User: The target is a DUF1876 domain-containing protein from Micromonosporaceae.

Target sequence: MTAMKRWNVEILIGEVDNRTYAEAQLYDEIRDDLVGTGQARLRPDEPDIPEIGDEIAVSRALSELGHRLLVAAAGDLEEATHHHVSLER

Starting nanobody, numbered sequentially along the chain: QVQLVESGGGSVQAGGSLRLSCAASGYTFSGGLVGWFRQAPGKEREGVAALFTLSGEAYYADSVKGRFTVSLDNAKNTVYLQMNSLKPEDTALYYCAAFPSLRSLRGGGSLGEYWGQGTQVTVSA

In silico complex, binder last:
Amino acid sequence: MTAMKRWNVEILIGEVDNRTYAEAQLYDEIRDDLVGTGQARLRPDEPDIPEIGDEIAVSRALSELGHRLLVAAAGDLEEATHHHVSLER
Amino acid sequence: QVQLVESGGGSVQAGGSLRLSCAASGYTFSGGLVGWFRQAPGKEREGVAALFTLSGEAYYADSVKGRFTVSLDNAKNTVYLQMNSLKPEDTALYYCAAFPSLRSLRGGGSLGEYWGQGTQVTVSA
């Protein structure tokens, strides 16, 4: 059996004060949305380069999204097997 | 045509409360980012609050944290800014702005940013 699937990740970035916030949204036509969020604040002694705040916030949002996907997979396995499952090591 | 219309501004004494509304037409808040901004005379426009409409996560400027709350009513397609414990330094023209996601295109509109006309908030001592 062969199948091809497409998932989409959209990243929105916002800034309030000197803090950058990001939201990574995973979706397709069928899947309920799954999201990860992240933020960054530059330290007072760091250069004020906006791209660094974006990179940190987005990295954290994607990491949270990845973790939430693992949690969703564990929940799906528990539903299918009636066992408590942990996929985290 | 996408329109954002703010309402709920006005004059109030210090310590009072106001609730601003931002109603959208031609566009559905659905997974995008909404922000509240303000500009006082002689000052640059500053961000006050941001709301990621999908996750519901909200973020605030330090000057308003704990006093202001942003929220979304999906049924009314309206974003609110609840402003409590108002201070004279909160006096400004307040704007809402919408920054759509790609999924927002199904609800009308296009990528880019949309701004309301602003509503005046005046807080007297």

All structures and outcomes here are computed predictions, not measurements.

Determine whether predicted binding rises after changing the binder's serine 101 to tryptophan.

Expert: No, it falls. Ser101, in CDR3, lies against target Leu12, but with tryptophan no reliable binding pose emerges. The large ring probably lacks room.

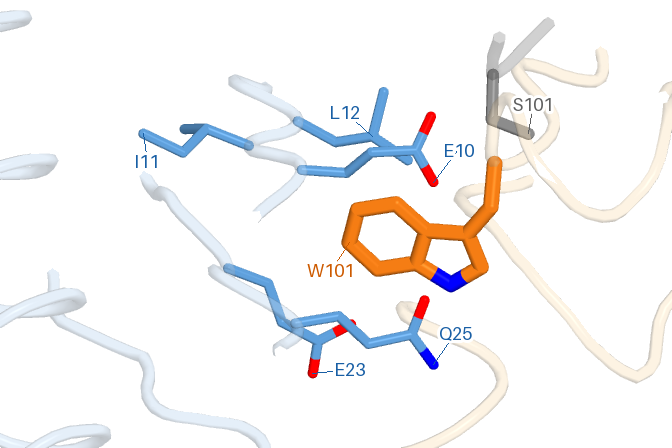
Serine 101 to tryptophan near target Glu10, Leu12 and Gln25, with the old side chain gray, the new orange and target residues blue. Each close-up shows one of several predicted models, with close polar atoms joined by dashes; a bond that most other predictions lack is treated as absent in the text.

User: Would a variant with leucine 102 to arginine, glycine 107 to proline and glutamate 113 to threonine beat the running best?

Expert: Most likely, yes, and all three CDR3 edits carry forward. Arg102 keeps leucine's backbone hydrogen bond and packing with target Glu10, whose negative charge may suit arginine. Positions 107 and 113 make no lasting contact before or after, while binder Phe99 gains target Leu12. No single edit can be credited.

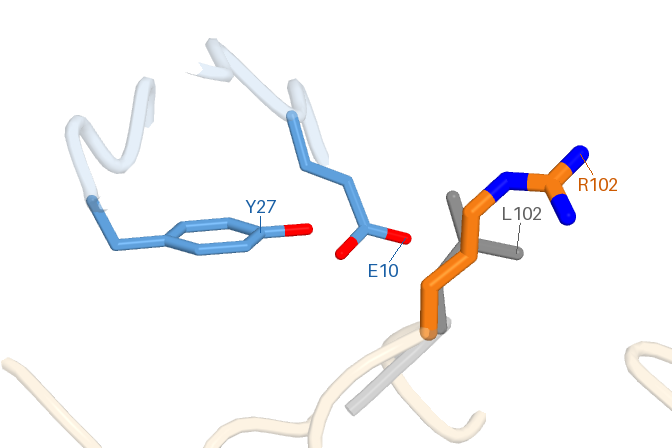
Leucine 102 to arginine, with target Glu10 and Tyr27.

User: Is the target predicted to be bound less tightly after phenylalanine 52 to arginine and arginine 103 to isoleucine?

Expert: Yes, much less tightly, with no dependable pose. Phe52, in CDR2, rests on target Leu12, Tyr21, Ala22 and Glu23, a largely nonpolar patch that may resist a charge. Isoleucine also cannot form Arg103's salt bridge to target Asp33. Either edit could be responsible.

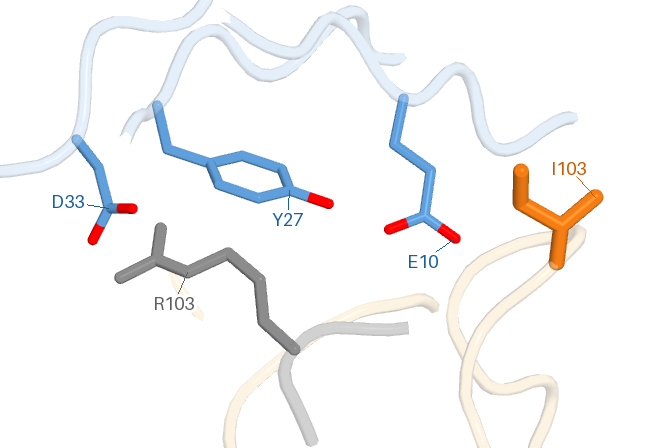
Arginine 103 to isoleucine, overlaid on the earlier pose, with target Glu10, Tyr27 and Asp33.

User: How does glycine 31 to lysine with glycine 109 to valine compare with the running best in predicted affinity?

Expert: It outperforms it, so both edits stay. Lys31, in CDR1, keeps glycine's backbone hydrogen bond to target Gln25 and adds a salt bridge to Asp33. Binder Arg103 also gains a hydrogen bond to Gln25. Position 109, in CDR3, stays clear of the target, though valine could help by stiffening the loop.

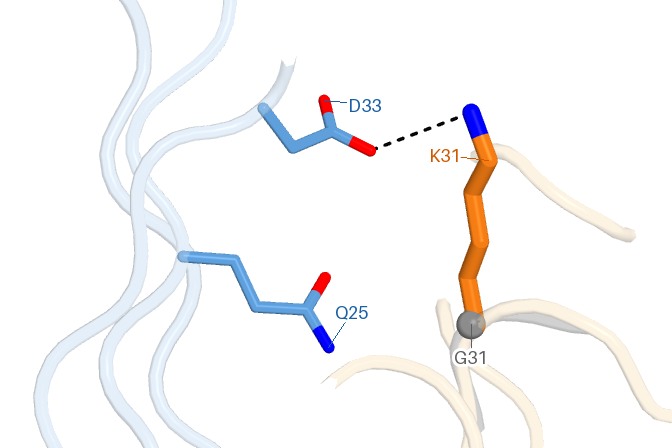
Glycine 31 to lysine, with target Gln25 and Asp33.

User: Is the phenylalanine 52 to tryptophan variant predicted to be the better binder?

Expert: No, predicted far worse. Tryptophan keeps target Leu12, Tyr21 and Glu23 but trades Ala22 for Gly14. Binder Lys31 loses its salt bridge, and binder Leu54 slips from target Asp33 and Val35 to Leu34, although Arg103 gains a bridge to target Asp32. The larger ring seems to disturb the surrounding fit.

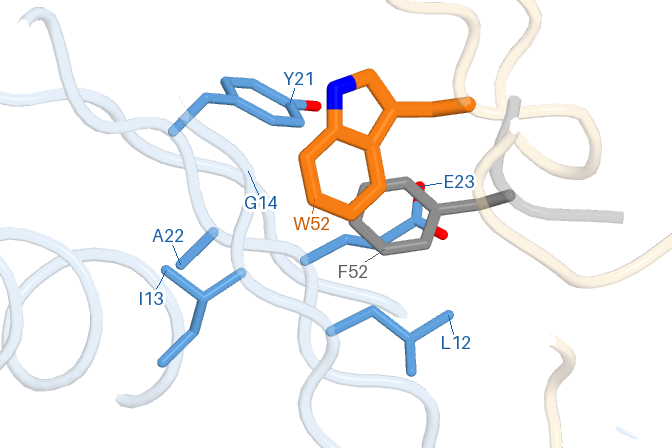
Phenylalanine 52 to tryptophan, with target Leu12 to Gly14 and Tyr21 to Glu23.

User: Determine whether predicted binding rises after lysine 31 to asparagine, leucine 54 to tryptophan and arginine 103 to isoleucine.

Expert: No, it falls sharply. Asn31 only grazes the target, and Ile103 lies against target Tyr27 and Leu34, so neither bonds to Gln25 or Asp33 any longer. Trp54, in CDR2, leaves target Gln25, Asp33 and Val35 for Leu34 and Thr37, and binder Ser55 loses its backbone bond to target Glu23. These losses plausibly add up.

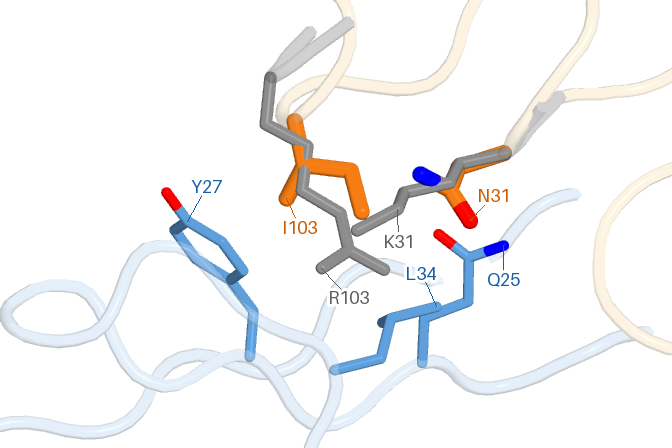
Arginine 103 to isoleucine and lysine 31 to asparagine, the old binder overlaid on the new pose, with target Gln25, Tyr27 and Leu34.

User: Assuming phenylalanine 52 to tyrosine and serine 55 to lysine were built together, would the variant beat the running best?

Expert: Probably not; it would fall far short, and its placement is uncertain. Ser55, in CDR2, hydrogen-bonds to target Glu23 through backbone and side chain. Lysine complements that charge but may be too long, and tyrosine's hydroxyl may crowd the patch under Phe52.

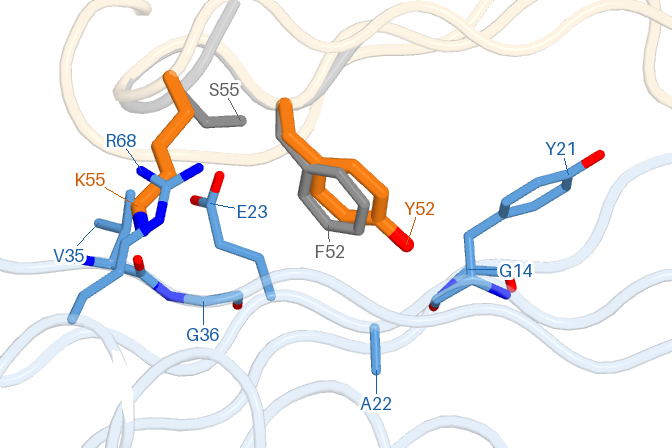
Phenylalanine 52 to tyrosine and serine 55 to lysine, overlaid on the earlier pose, near target Tyr21, Glu23 and Val35.

User: Will modelled binding be weaker after phenylalanine 52 to threonine and serine 101 to valine?

Expert: Yes, much weaker, and no convincing pose appears. Ser101 by now only brushes target Glu10 and Gln25. Threonine is probably too small to cover Leu12 and Tyr21 as Phe52 does, though valine may share the blame.

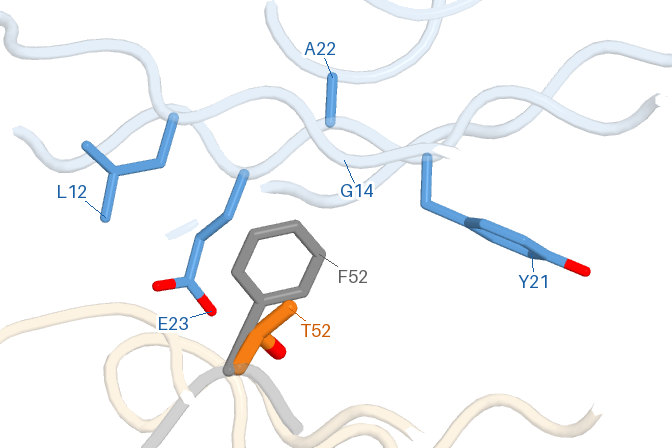
Phenylalanine 52 to threonine, overlaid on the earlier pose, with target Leu12, Tyr21 and Glu23.

User: How does the variant with leucine 33 to valine, tyrosine 59 to serine and arginine 103 to serine compare in expected affinity?

Expert: It falls well short of the running best. Val33, in CDR1, settles against target Leu12, which leucine only skims. Ser59, in CDR2, still meets target Tyr21, but without a ring to lay against it. Ser103 keeps target Tyr27 yet loses Gln25 and Asp33. Binder Lys31 also loses its backbone bond to Gln25, and Phe52 its contact with Ala22. The smaller side chains may together loosen the fit.

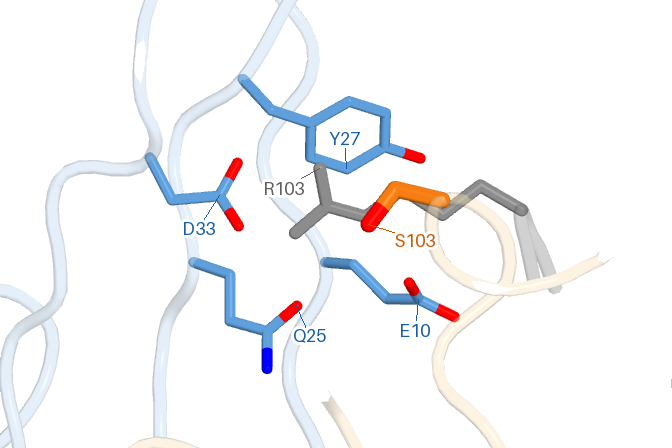
Arginine 103 to serine, with target Glu10, Gln25, Tyr27 and Asp33.

User: Is the leucine 54 to phenylalanine variant predicted to bind better?

Expert: No, predicted worse. Leucine nestles among target Gln25, Asp33 and Val35, whereas phenylalanine keeps only Val35. A flat, rigid ring seems to fit there less well than a branched chain.

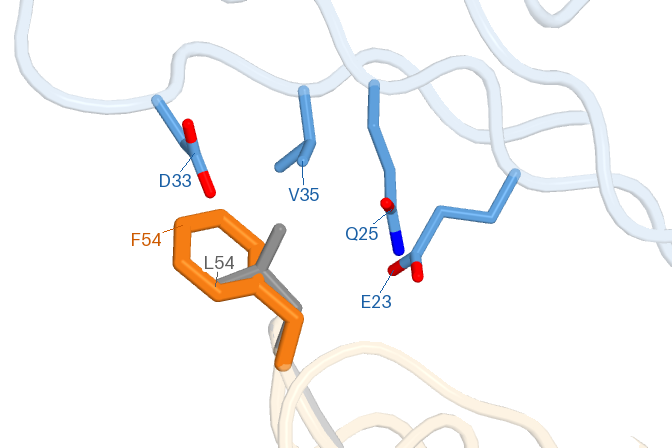
Leucine 54 to phenylalanine, with target Glu23, Gln25, Asp33 and Val35.

User: Determine whether predicted binding rises after lysine 31 to tyrosine, tyrosine 59 to valine and arginine 103 to methionine.

Expert: No, it stays about flat, and the running best stands. Tyr31 keeps the backbone bond to target Gln25, Met103 lies along target Tyr27 and Leu34, and Val59 moves from target Tyr21 to Val16 and Arg19. The salt bridges to Asp33 vanish, as does binder Leu54's contact with Asp33 and Val35. New packing may compensate, including binder Leu33 on target Leu12 and Phe52 on Ile13 and Gly14.

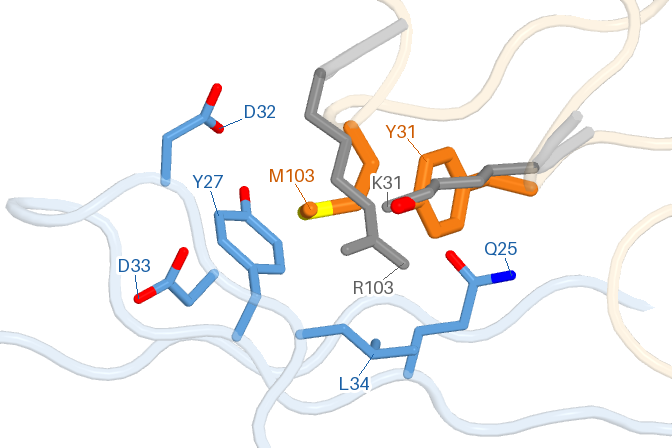
Arginine 103 to methionine and lysine 31 to tyrosine, the old binder overlaid on the new pose, near target Gln25, Tyr27 and Asp33.

User: Would the phenylalanine 52 to methionine variant beat the running best?

Expert: Probably not; it would fall far short. Methionine touches the same target residues, so its own contacts don't explain the drop. Elsewhere, binder Leu33 and Ala50 reach target Tyr21, while Lys31 loses its salt bridge and Leu54 shifts as it does with Trp52. Phenylalanine's shape seems to matter beyond being hydrophobic.

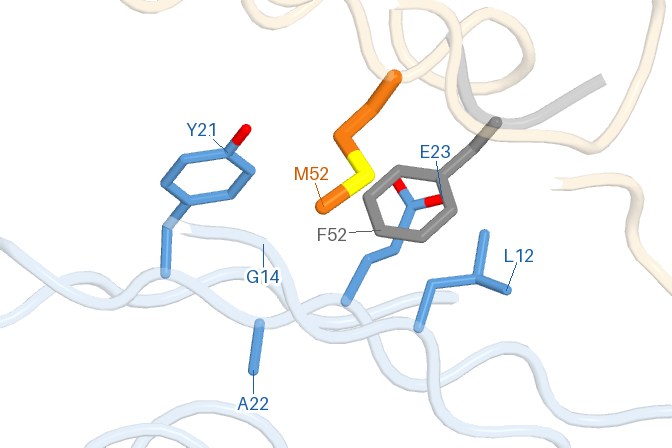
Phenylalanine 52 to methionine, with target Leu12, Tyr21, Ala22 and Glu23.

User: Is binding predicted to loosen after leucine 33 to valine, leucine 54 to arginine and arginine 103 to leucine?

Expert: Yes, greatly, leaving no trustworthy pose. Arg54 may fit poorly against target Val35 despite the nearby Asp33, Leu103 cannot make arginine's polar bonds, and Val33 shortens a side chain near target Leu12. Their effects cannot be separated.

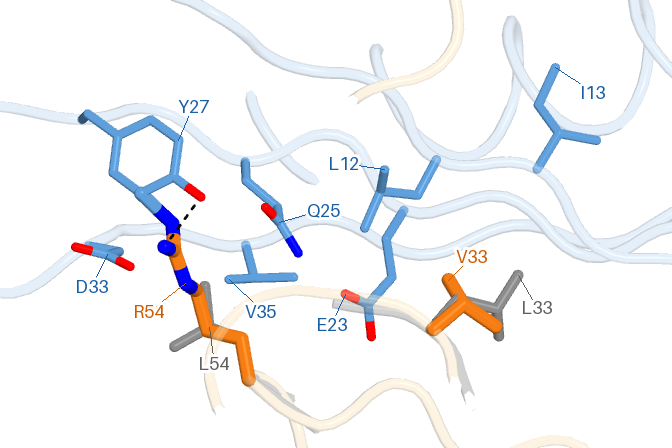
Leucine 54 to arginine and leucine 33 to valine, near target Leu12, Gln25, Asp33 and Val35.

User: How does lysine 31 to glycine with threonine 113 to methionine compare in predicted affinity?

Expert: It falls short of the running best. Glycine keeps the backbone bond to target Gln25 but gives up the salt bridge to Asp33, and neither residue at 113 holds the target. Losing lysine may matter, but an indirect effect of methionine remains possible.

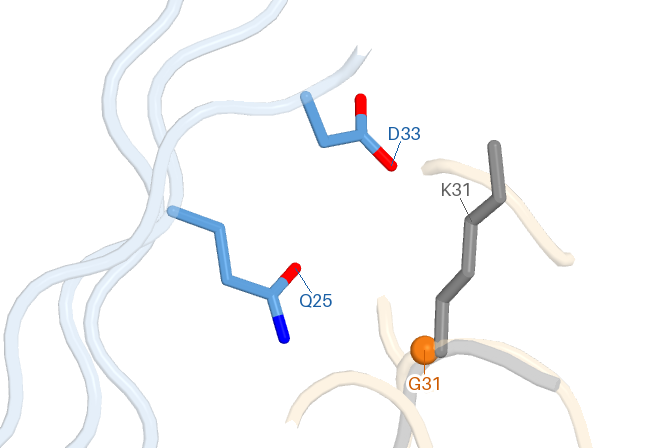
Lysine 31 to glycine, with target Gln25 and Asp33.

User: Is the variant with leucine 33 to valine, phenylalanine 52 to aspartate and glutamate 57 to serine predicted to be better?

Expert: No, predicted far worse, with no settled pose. Aspartate replaces the ring with a negative charge beside target Glu23, a likely source of repulsion. Shortening Leu33, or CDR2's Glu57 where it leans on target Thr37, may contribute.

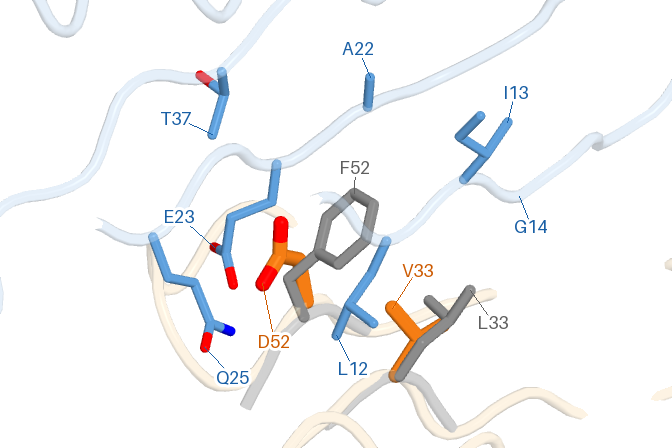
Phenylalanine 52 to aspartate and leucine 33 to valine, overlaid on the earlier pose, near target Leu12, Ala22 and Glu23.

User: Determine whether predicted binding rises after serine 55 to proline.

Expert: No, it falls steeply, and the binder cannot be placed reliably. Proline has neither the hydroxyl nor the backbone NH with which serine can bond to target Glu23, and it may also distort CDR2.

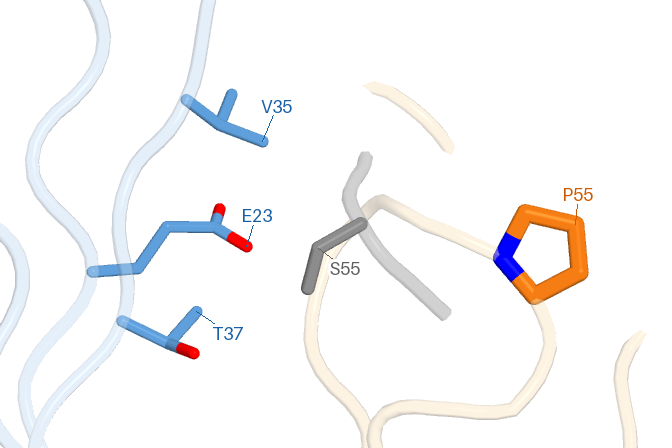
Serine 55 to proline, overlaid on the earlier pose, with target Glu23, Val35 and Thr37.

User: Would the alanine 50 to leucine variant beat the running best?

Expert: Most likely, yes, and the edit is kept. Ala50, in CDR2, hardly reaches target Val16, whereas leucine lies across Gly14, Glu15 and Val16, apparently filling a gap. The gain comes even though binder Lys31 loses its salt bridge to target Asp33.

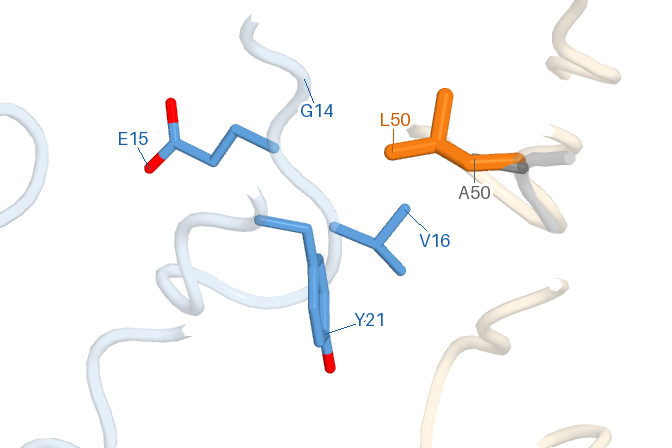
Alanine 50 to leucine, with target Gly14, Glu15, Val16 and Tyr21.

User: Which design is best overall, and what does this target want from a binder?

Expert: That last variant, which carries Lys31, Leu50, Arg102, Pro107, Val109 and Thr113. It has a confidently modelled interface and is predicted to bind far better than the start.

Final sequence: QVQLVESGGGSVQAGGSLRLSCAASGYTFSKGLVGWFRQAPGKEREGVALLFTLSGEAYYADSVKGRFTVSLDNAKNTVYLQMNSLKPEDTALYYCAAFPSRRSLRPGVSLGTYWGQGTQVTVSA

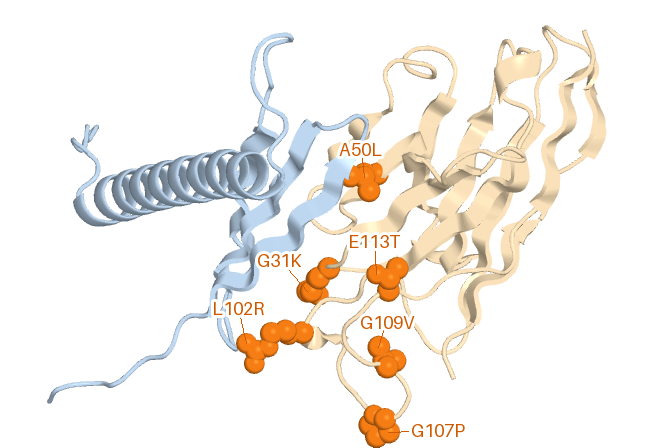
The whole final complex, target pale blue and binder pale orange, with side chains that differ from the start as orange spheres.

The predictions favor closely fitted hydrophobic side chains on the target's strands: Phe52 over Leu12 and Tyr21 to Glu23, Leu50 along Gly14 to Val16, and Leu54 among Gln25, Asp33 and Val35. Binder Phe99 and Tyr59 add cover on Leu12 and Tyr21.

Around these, they favor a small hydrogen-bonding Ser55 at target Glu23, and backbone bonds from positions 31 and 102 to target Gln25 and Glu10. Binder Arg103 engages Gln25, Tyr27 and Asp33, and framework Asp62 pairs with target Arg19. Salt bridges to Asp33 look negotiable, since a variant with Tyr31, Val59 and Met103 draws level without them.

The predictions argue against replacing Phe52, where every substitution tried, alone or combined, fares far worse, and against proline at 55, aromatic rings at 54 and tryptophan at 101.